Nanobody variants against a Sphingomonas BLUF domain protein

The target is a BLUF domain-containing protein from Sphingomonas: MELKSLTYTSWAAPGMTSEQLSAILSSARTNNPLDGISGLLIFNGVAFMQVLEGAGSAIDDLAGRLVADTRHSNMSIRDERPIDRRSFPDWAMAYLELEAGEFIGDAEVERALRRDLPDSLRNVMLGLVHNLSPH

The starting binder is a nanobody, numbered sequentially along its chain: QVQLVESGGGLVQAEGSLRLSCLVSGDISGNYILGWYRQAPGKQREFVARINSNDDTYYADSVRGRFTISKDNSKKTLYLQMGSLQPEDTAVYYCRLLSYRSYWGQGTQVTVSS

Every structure and outcome here is a computed prediction, not a laboratory measurement.

Problem: Binder Ile33 rests against the target's Val67 and Ile77, and Leu98 against its Ala63, Gly64 and Val67. Would isoleucine 33 to alanine with leucine 98 to glutamine be a predicted gain or loss for binding?

Solution: A large loss against the starting design, which remains the parent. No reliable complex emerges. Shrinking one hydrophobic side chain and making the other polar probably uncovers a nonpolar patch, though their effects cannot be separated.

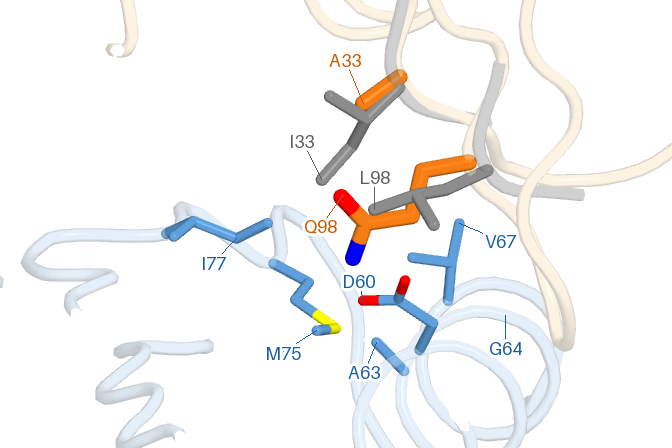
Isoleucine 33 to alanine and leucine 98 to glutamine, overlaid on the parent's pose near target Val67 and Ile77, with old side chains gray, new ones orange and target residues blue. Here and below, any dashes link polar atoms that lie close in one sampled model; the text counts only contacts that most of the models share.

Problem: Binder Tyr32 grazes target Val67, and Ser102 sits against target Asp60. Do tyrosine 32 to valine and serine 102 to leucine make a weaker predicted binder?

Solution: Yes, weaker. Both keep their neighbours and binder Asn52 gains hydrogen bonds, but binder Arg96 loses its salt bridge to Asp60, and binder Tyr58 and Tyr100 lose hydrogen bonds. Leucine may crowd the aspartate, although valine could also contribute.

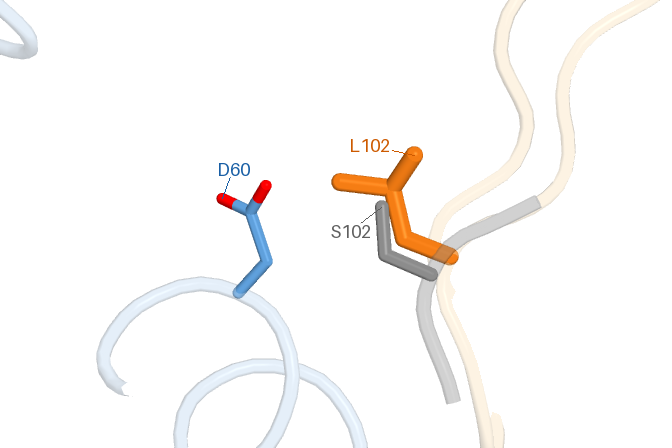
Serine 102 to leucine beside target Asp60.

Problem: Binder Tyr32 skims target Val67, while Arg96 forms salt bridges with target Asp60 and Glu80, near target Lys4. In the prediction, does tyrosine 32 to histidine with arginine 96 to tyrosine help or hurt?

Solution: It hurts greatly, leaving no dependable binding position. Removing the positive charge between the acids is the likeliest cause, though it is not tested alone.

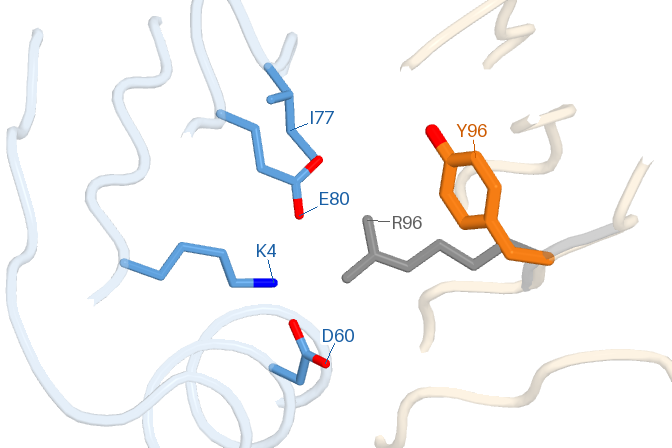
Arginine 96 to tyrosine, overlaid on the parent's pose near target Lys4, Asp60 and Glu80.

Problem: Binder Tyr58 lies against target Ser76 and hydrogen bonds to it. Does tyrosine 58 to threonine push predicted affinity up or down?

Solution: Up, and this variant becomes the parent. Threonine only brushes target Ile77, but binder Asn52 now hydrogen bonds to target Met75's backbone, while binder Asn54 and Asp56 engage target Asn74. Removing the ring may let CDR2 settle closer.

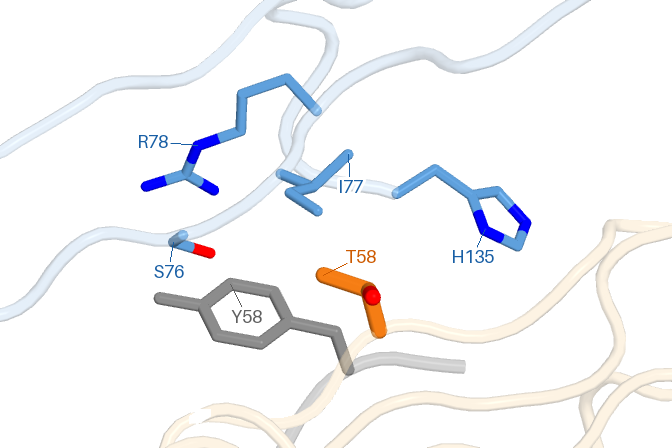
Tyrosine 58 to threonine near target Ser76 and Ile77.

Problem: Binder Arg50 forms a salt bridge with target Glu80, lies against target Ile77 and hydrogen bonds to its backbone. Binder Leu98 faces the target's helix. Is modelled binding impaired by arginine 50 to glutamine with leucine 98 to arginine?

Solution: Yes, severely, and the binder cannot be placed reliably. Glutamine cannot form the salt bridge, and arginine brings charge to a largely nonpolar spot; either could be responsible.

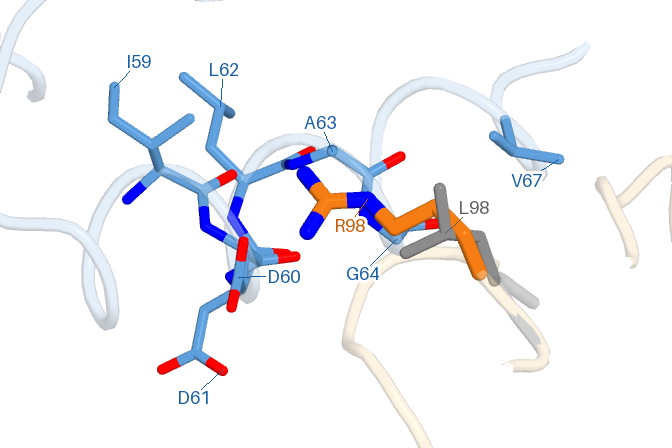
Leucine 98 to arginine, overlaid on the parent's pose near target Ala63, Gly64 and Val67.

Problem: With binder Arg50 again on target Ile77 and Glu80, and Leu98 on the helix, characterise the predicted outcome of arginine 50 to lysine with leucine 98 to isoleucine.

Solution: Greatly impaired binding, with no convincing complex. Charge and hydrophobicity are preserved, so shape probably matters at one or both sites: lysine lacks arginine's broad hydrogen-bonding tip, and isoleucine branches nearer the backbone.

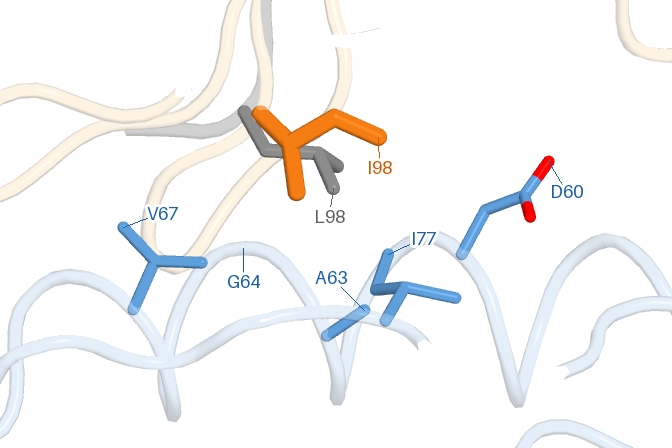
Leucine 98 to isoleucine, overlaid on the parent's pose near target Ala63, Gly64 and Val67.

Problem: Binder Asn52 hydrogen bonds to target Asn74 and the backbone of target Met75. Would asparagine 52 to leucine be a computed gain or loss?

Solution: A large loss. Leucine touches Asn74 without hydrogen bonding, binder Asn54 and Asp56 lose contacts with that residue, and binder Ile33 leaves Met75. In this parent, the asparagine seems to organise the surrounding contacts.

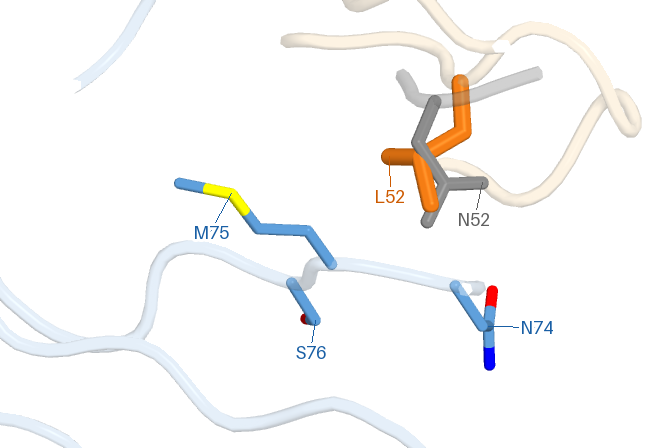
Asparagine 52 to leucine beside target Asn74, Met75 and Ser76.

Problem: Binder Tyr32 has only a glancing contact with target Val67. Does tyrosine 32 to arginine weaken predicted binding?

Solution: Yes, greatly. Arginine grazes Val67 too, binder Asn54 gains a hydrogen bond to target Asn74, and binder Ser102 leaves target Asp60. These shifts hardly explain the drop; perhaps the aromatic ring supports the binder's own loops.

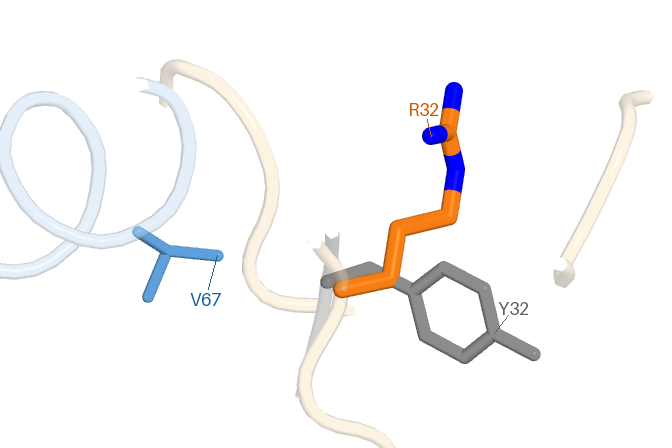
Tyrosine 32 to arginine near target Val67.

Problem: Binder Tyr100 leans on target Ala68 and shares a backbone hydrogen bond with target Gly64. Is tyrosine 100 to tryptophan expected to help or hurt?

Solution: It hurts badly, and no trustworthy arrangement is found. The larger ring may not fit where the binder's backbone approaches the helix so closely.

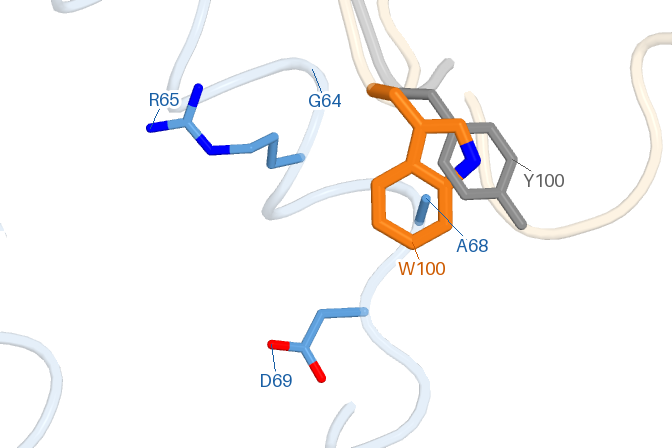
Tyrosine 100 to tryptophan, overlaid on the parent's pose near target Gly64 and Ala68.

Problem: Binder Arg101 brushes target Gly64, and Ser102 meets target Asp60. Which way do arginine 101 to glycine and serine 102 to alanine move predicted affinity?

Solution: Up, making this the parent. Alanine stays against Asp60 and glycine skims target Asp61, Gly64 and Arg65, although binder Leu98 leaves target Val67 and binder Asn54 loosens against target Asn74. Together they may ease CDR3 against the helix, with less bulk and less positive charge near Arg65.

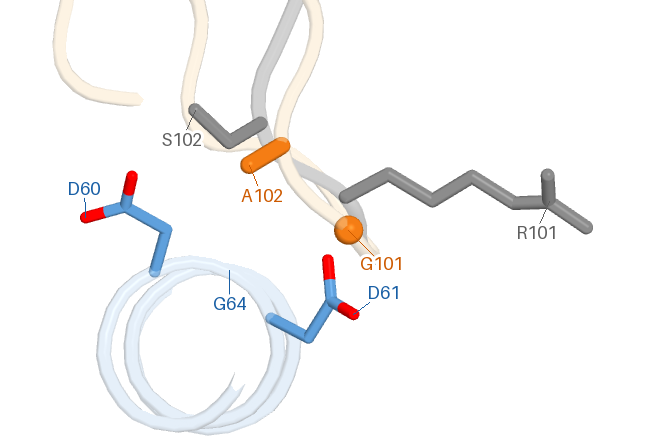
Arginine 101 to glycine and serine 102 to alanine near target Asp60, Asp61 and Gly64.

Problem: Binder Leu98 now rests on target Gly64. Is computed binding impaired by leucine 98 to histidine?

Solution: Yes, heavily. Histidine makes only faint contacts along the helix and with target Ile77. Binder Asn52 and Asn54 gain contacts, while binder Gln44 leaves target Pro82. The polar ring probably fills this spot poorly.

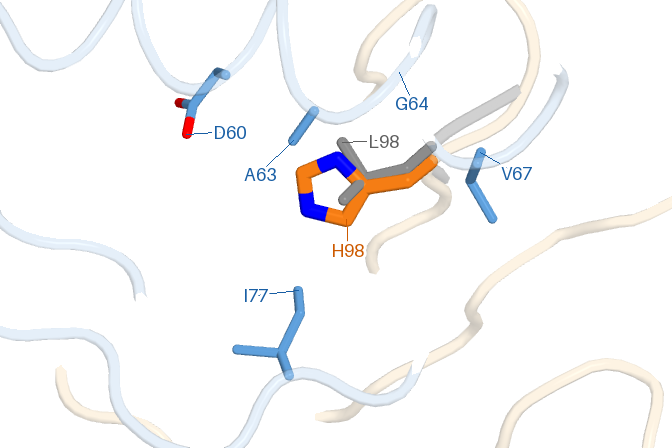
Leucine 98 to histidine near target Ala63, Gly64, Val67 and Ile77.

Problem: Binder Ile33 covers target Val67 and Ile77, Leu98 meets target Gly64, and Gly101 skims the helix. What is the predicted outcome of isoleucine 33 to valine, leucine 98 to tyrosine and glycine 101 to threonine?

Solution: Roughly unchanged binding, so the parent stays. Tyrosine lies against target Ala63, Gly64 and Ile77 and hydrogen bonds to target Glu80, while threonine hydrogen bonds to target Asp61. However, valine makes lighter contact and binder Arg96 loses its Glu80 salt bridge. Gains and losses appear to cancel.

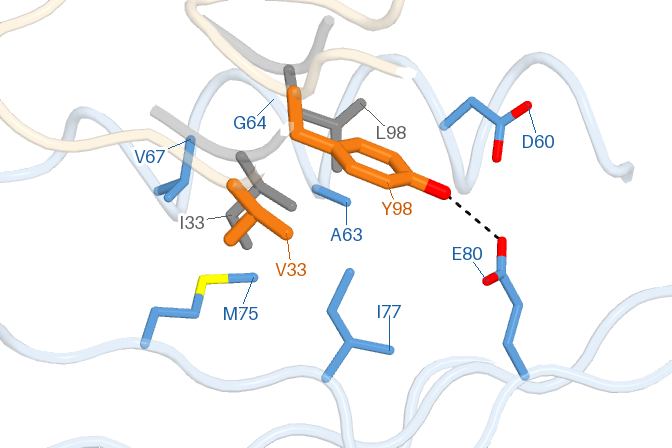
Leucine 98 to tyrosine and isoleucine 33 to valine near target Gly64, Val67, Ile77 and Glu80.

Problem: Binder Asn54 hydrogen bonds to target Asn74, and Ala102 adjoins target Asp60. Would asparagine 54 to leucine with alanine 102 to valine be a modelled gain or loss?

Solution: A loss. Both still touch their partners and binder Asp56 bonds to target Ser76, but the Asn54 hydrogen bond goes and binder Gln44 leaves target Pro82. The missing bond or extra bulk beside Asp60 could be the cause.

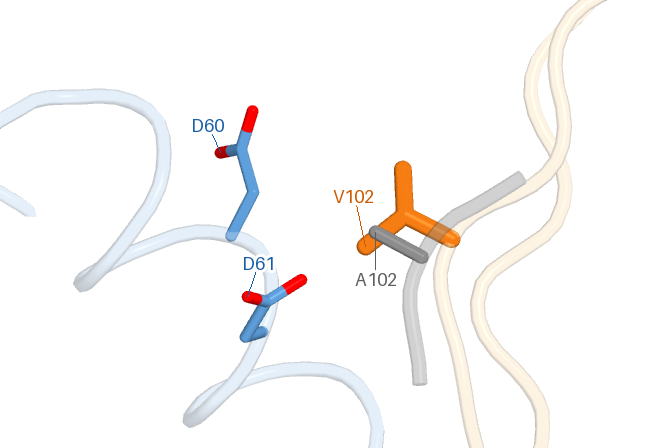
Alanine 102 to valine near target Asp60 and Asp61.

Problem: Binder Thr58 grazes target Ile77, Tyr100 engages target Gly64 and Ala68, and Ala102 meets target Asp60. Do threonine 58 to leucine, tyrosine 100 to glycine and alanine 102 to glycine weaken predicted binding?

Solution: Yes, greatly. Leucine still only grazes Ile77. The backbone bond to Gly64 survives, but the Ala68 contact disappears and the Asp60 contact fades. A run of glycines probably also leaves CDR3 too flexible.

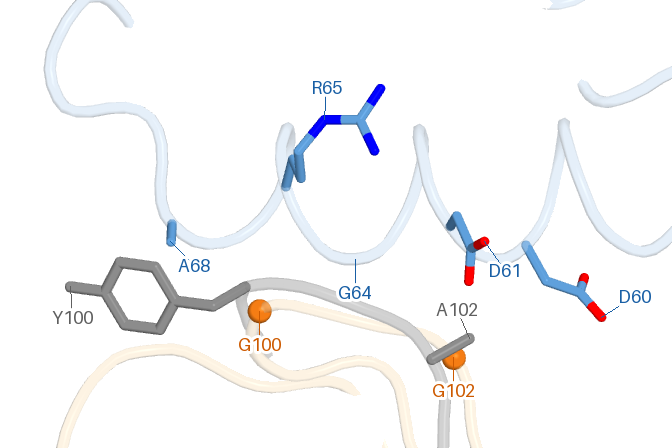
Tyrosine 100 to glycine and alanine 102 to glycine near target Asp60, Gly64 and Ala68.

Problem: Binder Ile33 covers target Val67 and Ile77, Arg96 bridges target Asp60 and Glu80, and Ser99 brushes target Gly64. Are isoleucine 33 to tyrosine, arginine 96 to histidine and serine 99 to leucine predicted to help or hurt?

Solution: They hurt severely, yielding no credible complex. Histidine, shorter and mostly neutral, is unlikely to keep the salt bridges, and the other mutations may cause crowding.

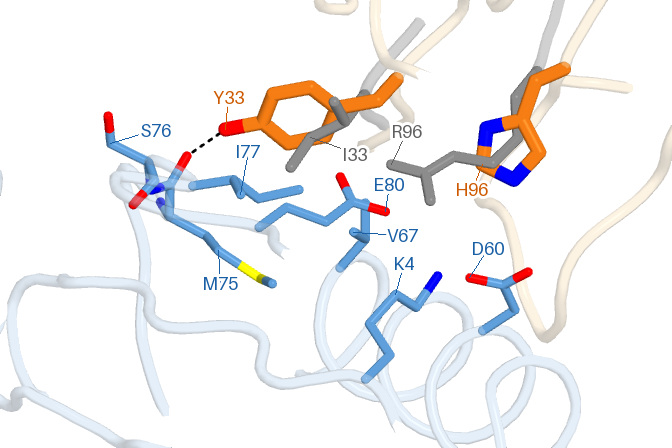
Isoleucine 33 to tyrosine and arginine 96 to histidine near target Asp60, Val67, Ile77 and Glu80.

Problem: Binder Tyr32 still skims target Val67. Does tyrosine 32 to phenylalanine send expected affinity up or down?

Solution: Neither direction, it seems, and the parent stays. Phenylalanine makes the same light contact. Given the earlier result with arginine, the ring appears to matter more than the hydroxyl.

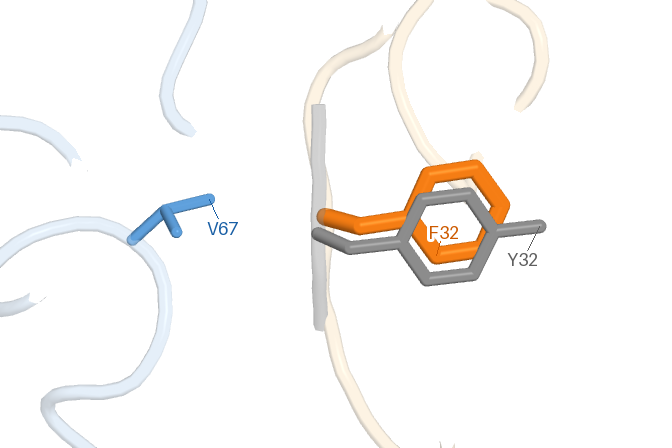
Tyrosine 32 to phenylalanine near target Val67.

Problem: Binder Asn52 hydrogen bonds to target Met75's backbone and Asn54 to target Asn74, while Thr58 grazes target Ile77. Is predicted binding impaired by asparagine 52 to leucine, asparagine 54 to tyrosine and threonine 58 to glutamine?

Solution: Not at all; it is enhanced, and this becomes the parent. Leucine rests on target Ser76 and tyrosine on Asn74. Glutamine hydrogen bonds to Ser76 and to Ile77's backbone, which binder Arg50 releases. Leucine 52 alone fared badly in an earlier parent, so its new neighbours may supply a different anchorage.

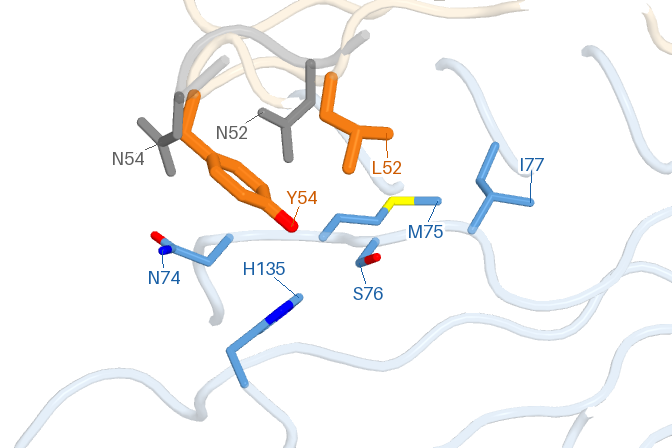
Asparagine 52 to leucine and asparagine 54 to tyrosine near target Asn74, Met75 and Ser76.

Problem: Binder Asn31 lies against target Val67, Ser53 grazes it, and Leu98 covers target Ala63 and Gly64. Characterise the computed outcome of asparagine 31 to glycine, serine 53 to histidine and leucine 98 to isoleucine.

Solution: Greatly impaired binding, without a reliable placement. Both variants carrying isoleucine 98 fare this way, which casts suspicion on it, though it never appears alone.

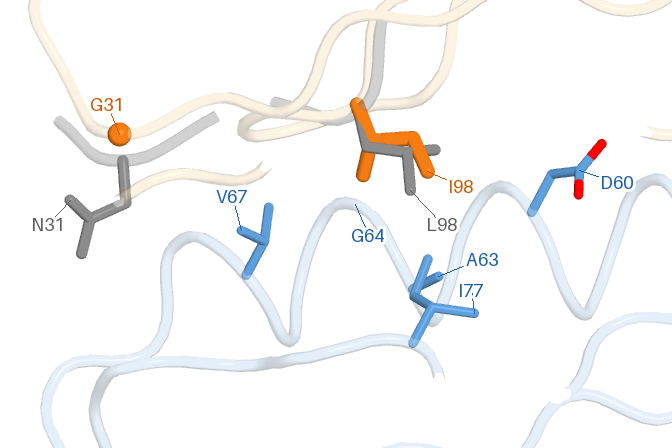
Leucine 98 to isoleucine and asparagine 31 to glycine, overlaid on the parent's pose near target Ala63, Gly64 and Val67.

The best design carries Leu52, Tyr54, Gln58, Gly101 and Ala102, and is confidently predicted to form an interface far better than the starting one: QVQLVESGGGLVQAEGSLRLSCLVSGDISGNYILGWYRQAPGKQREFVARILSYDDTQYADSVRGRFTISKDNSKKTLYLQMGSLQPEDTAVYYCRLLSYGAYWGQGTQVTVSS

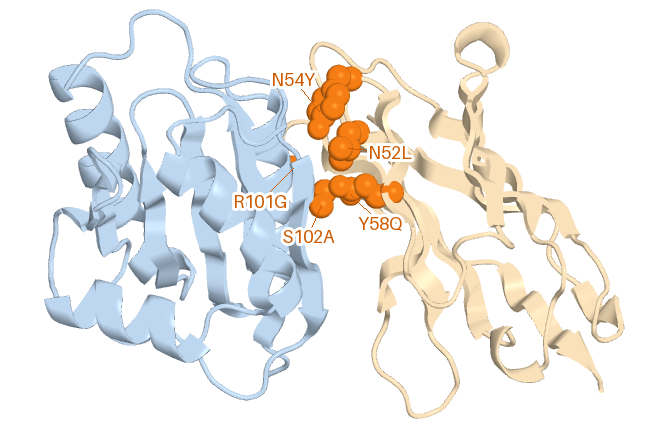
The final complex, with the target pale blue, the binder pale orange and side chains that differ from the start as orange spheres.

The predictions favor arginines at binder positions 50 and 96 facing the target's acids, with binder Tyr37 and Trp104 hydrogen bonding to target Glu80 and Asp60, respectively. They favor hydrophobic cover from binder Ile33 on target Val67 and Ile77, and from binder Leu98 and Tyr100 along the helix, with an aromatic ring at 32 and small residues at 101 and 102. Along target Asn74 to Ile77, they favor binder Leu52, Tyr54 and Gln58 as a set, combining close packing with hydrogen bonds.

They disfavor arginine at 32, histidine at 98, tryptophan at 100 and leucine at 52 on its own. On the less certain evidence of combined mutations, they also argue against replacing Arg50 or Arg96, putting isoleucine at 98, enlarging 102 or filling CDR3 with glycines.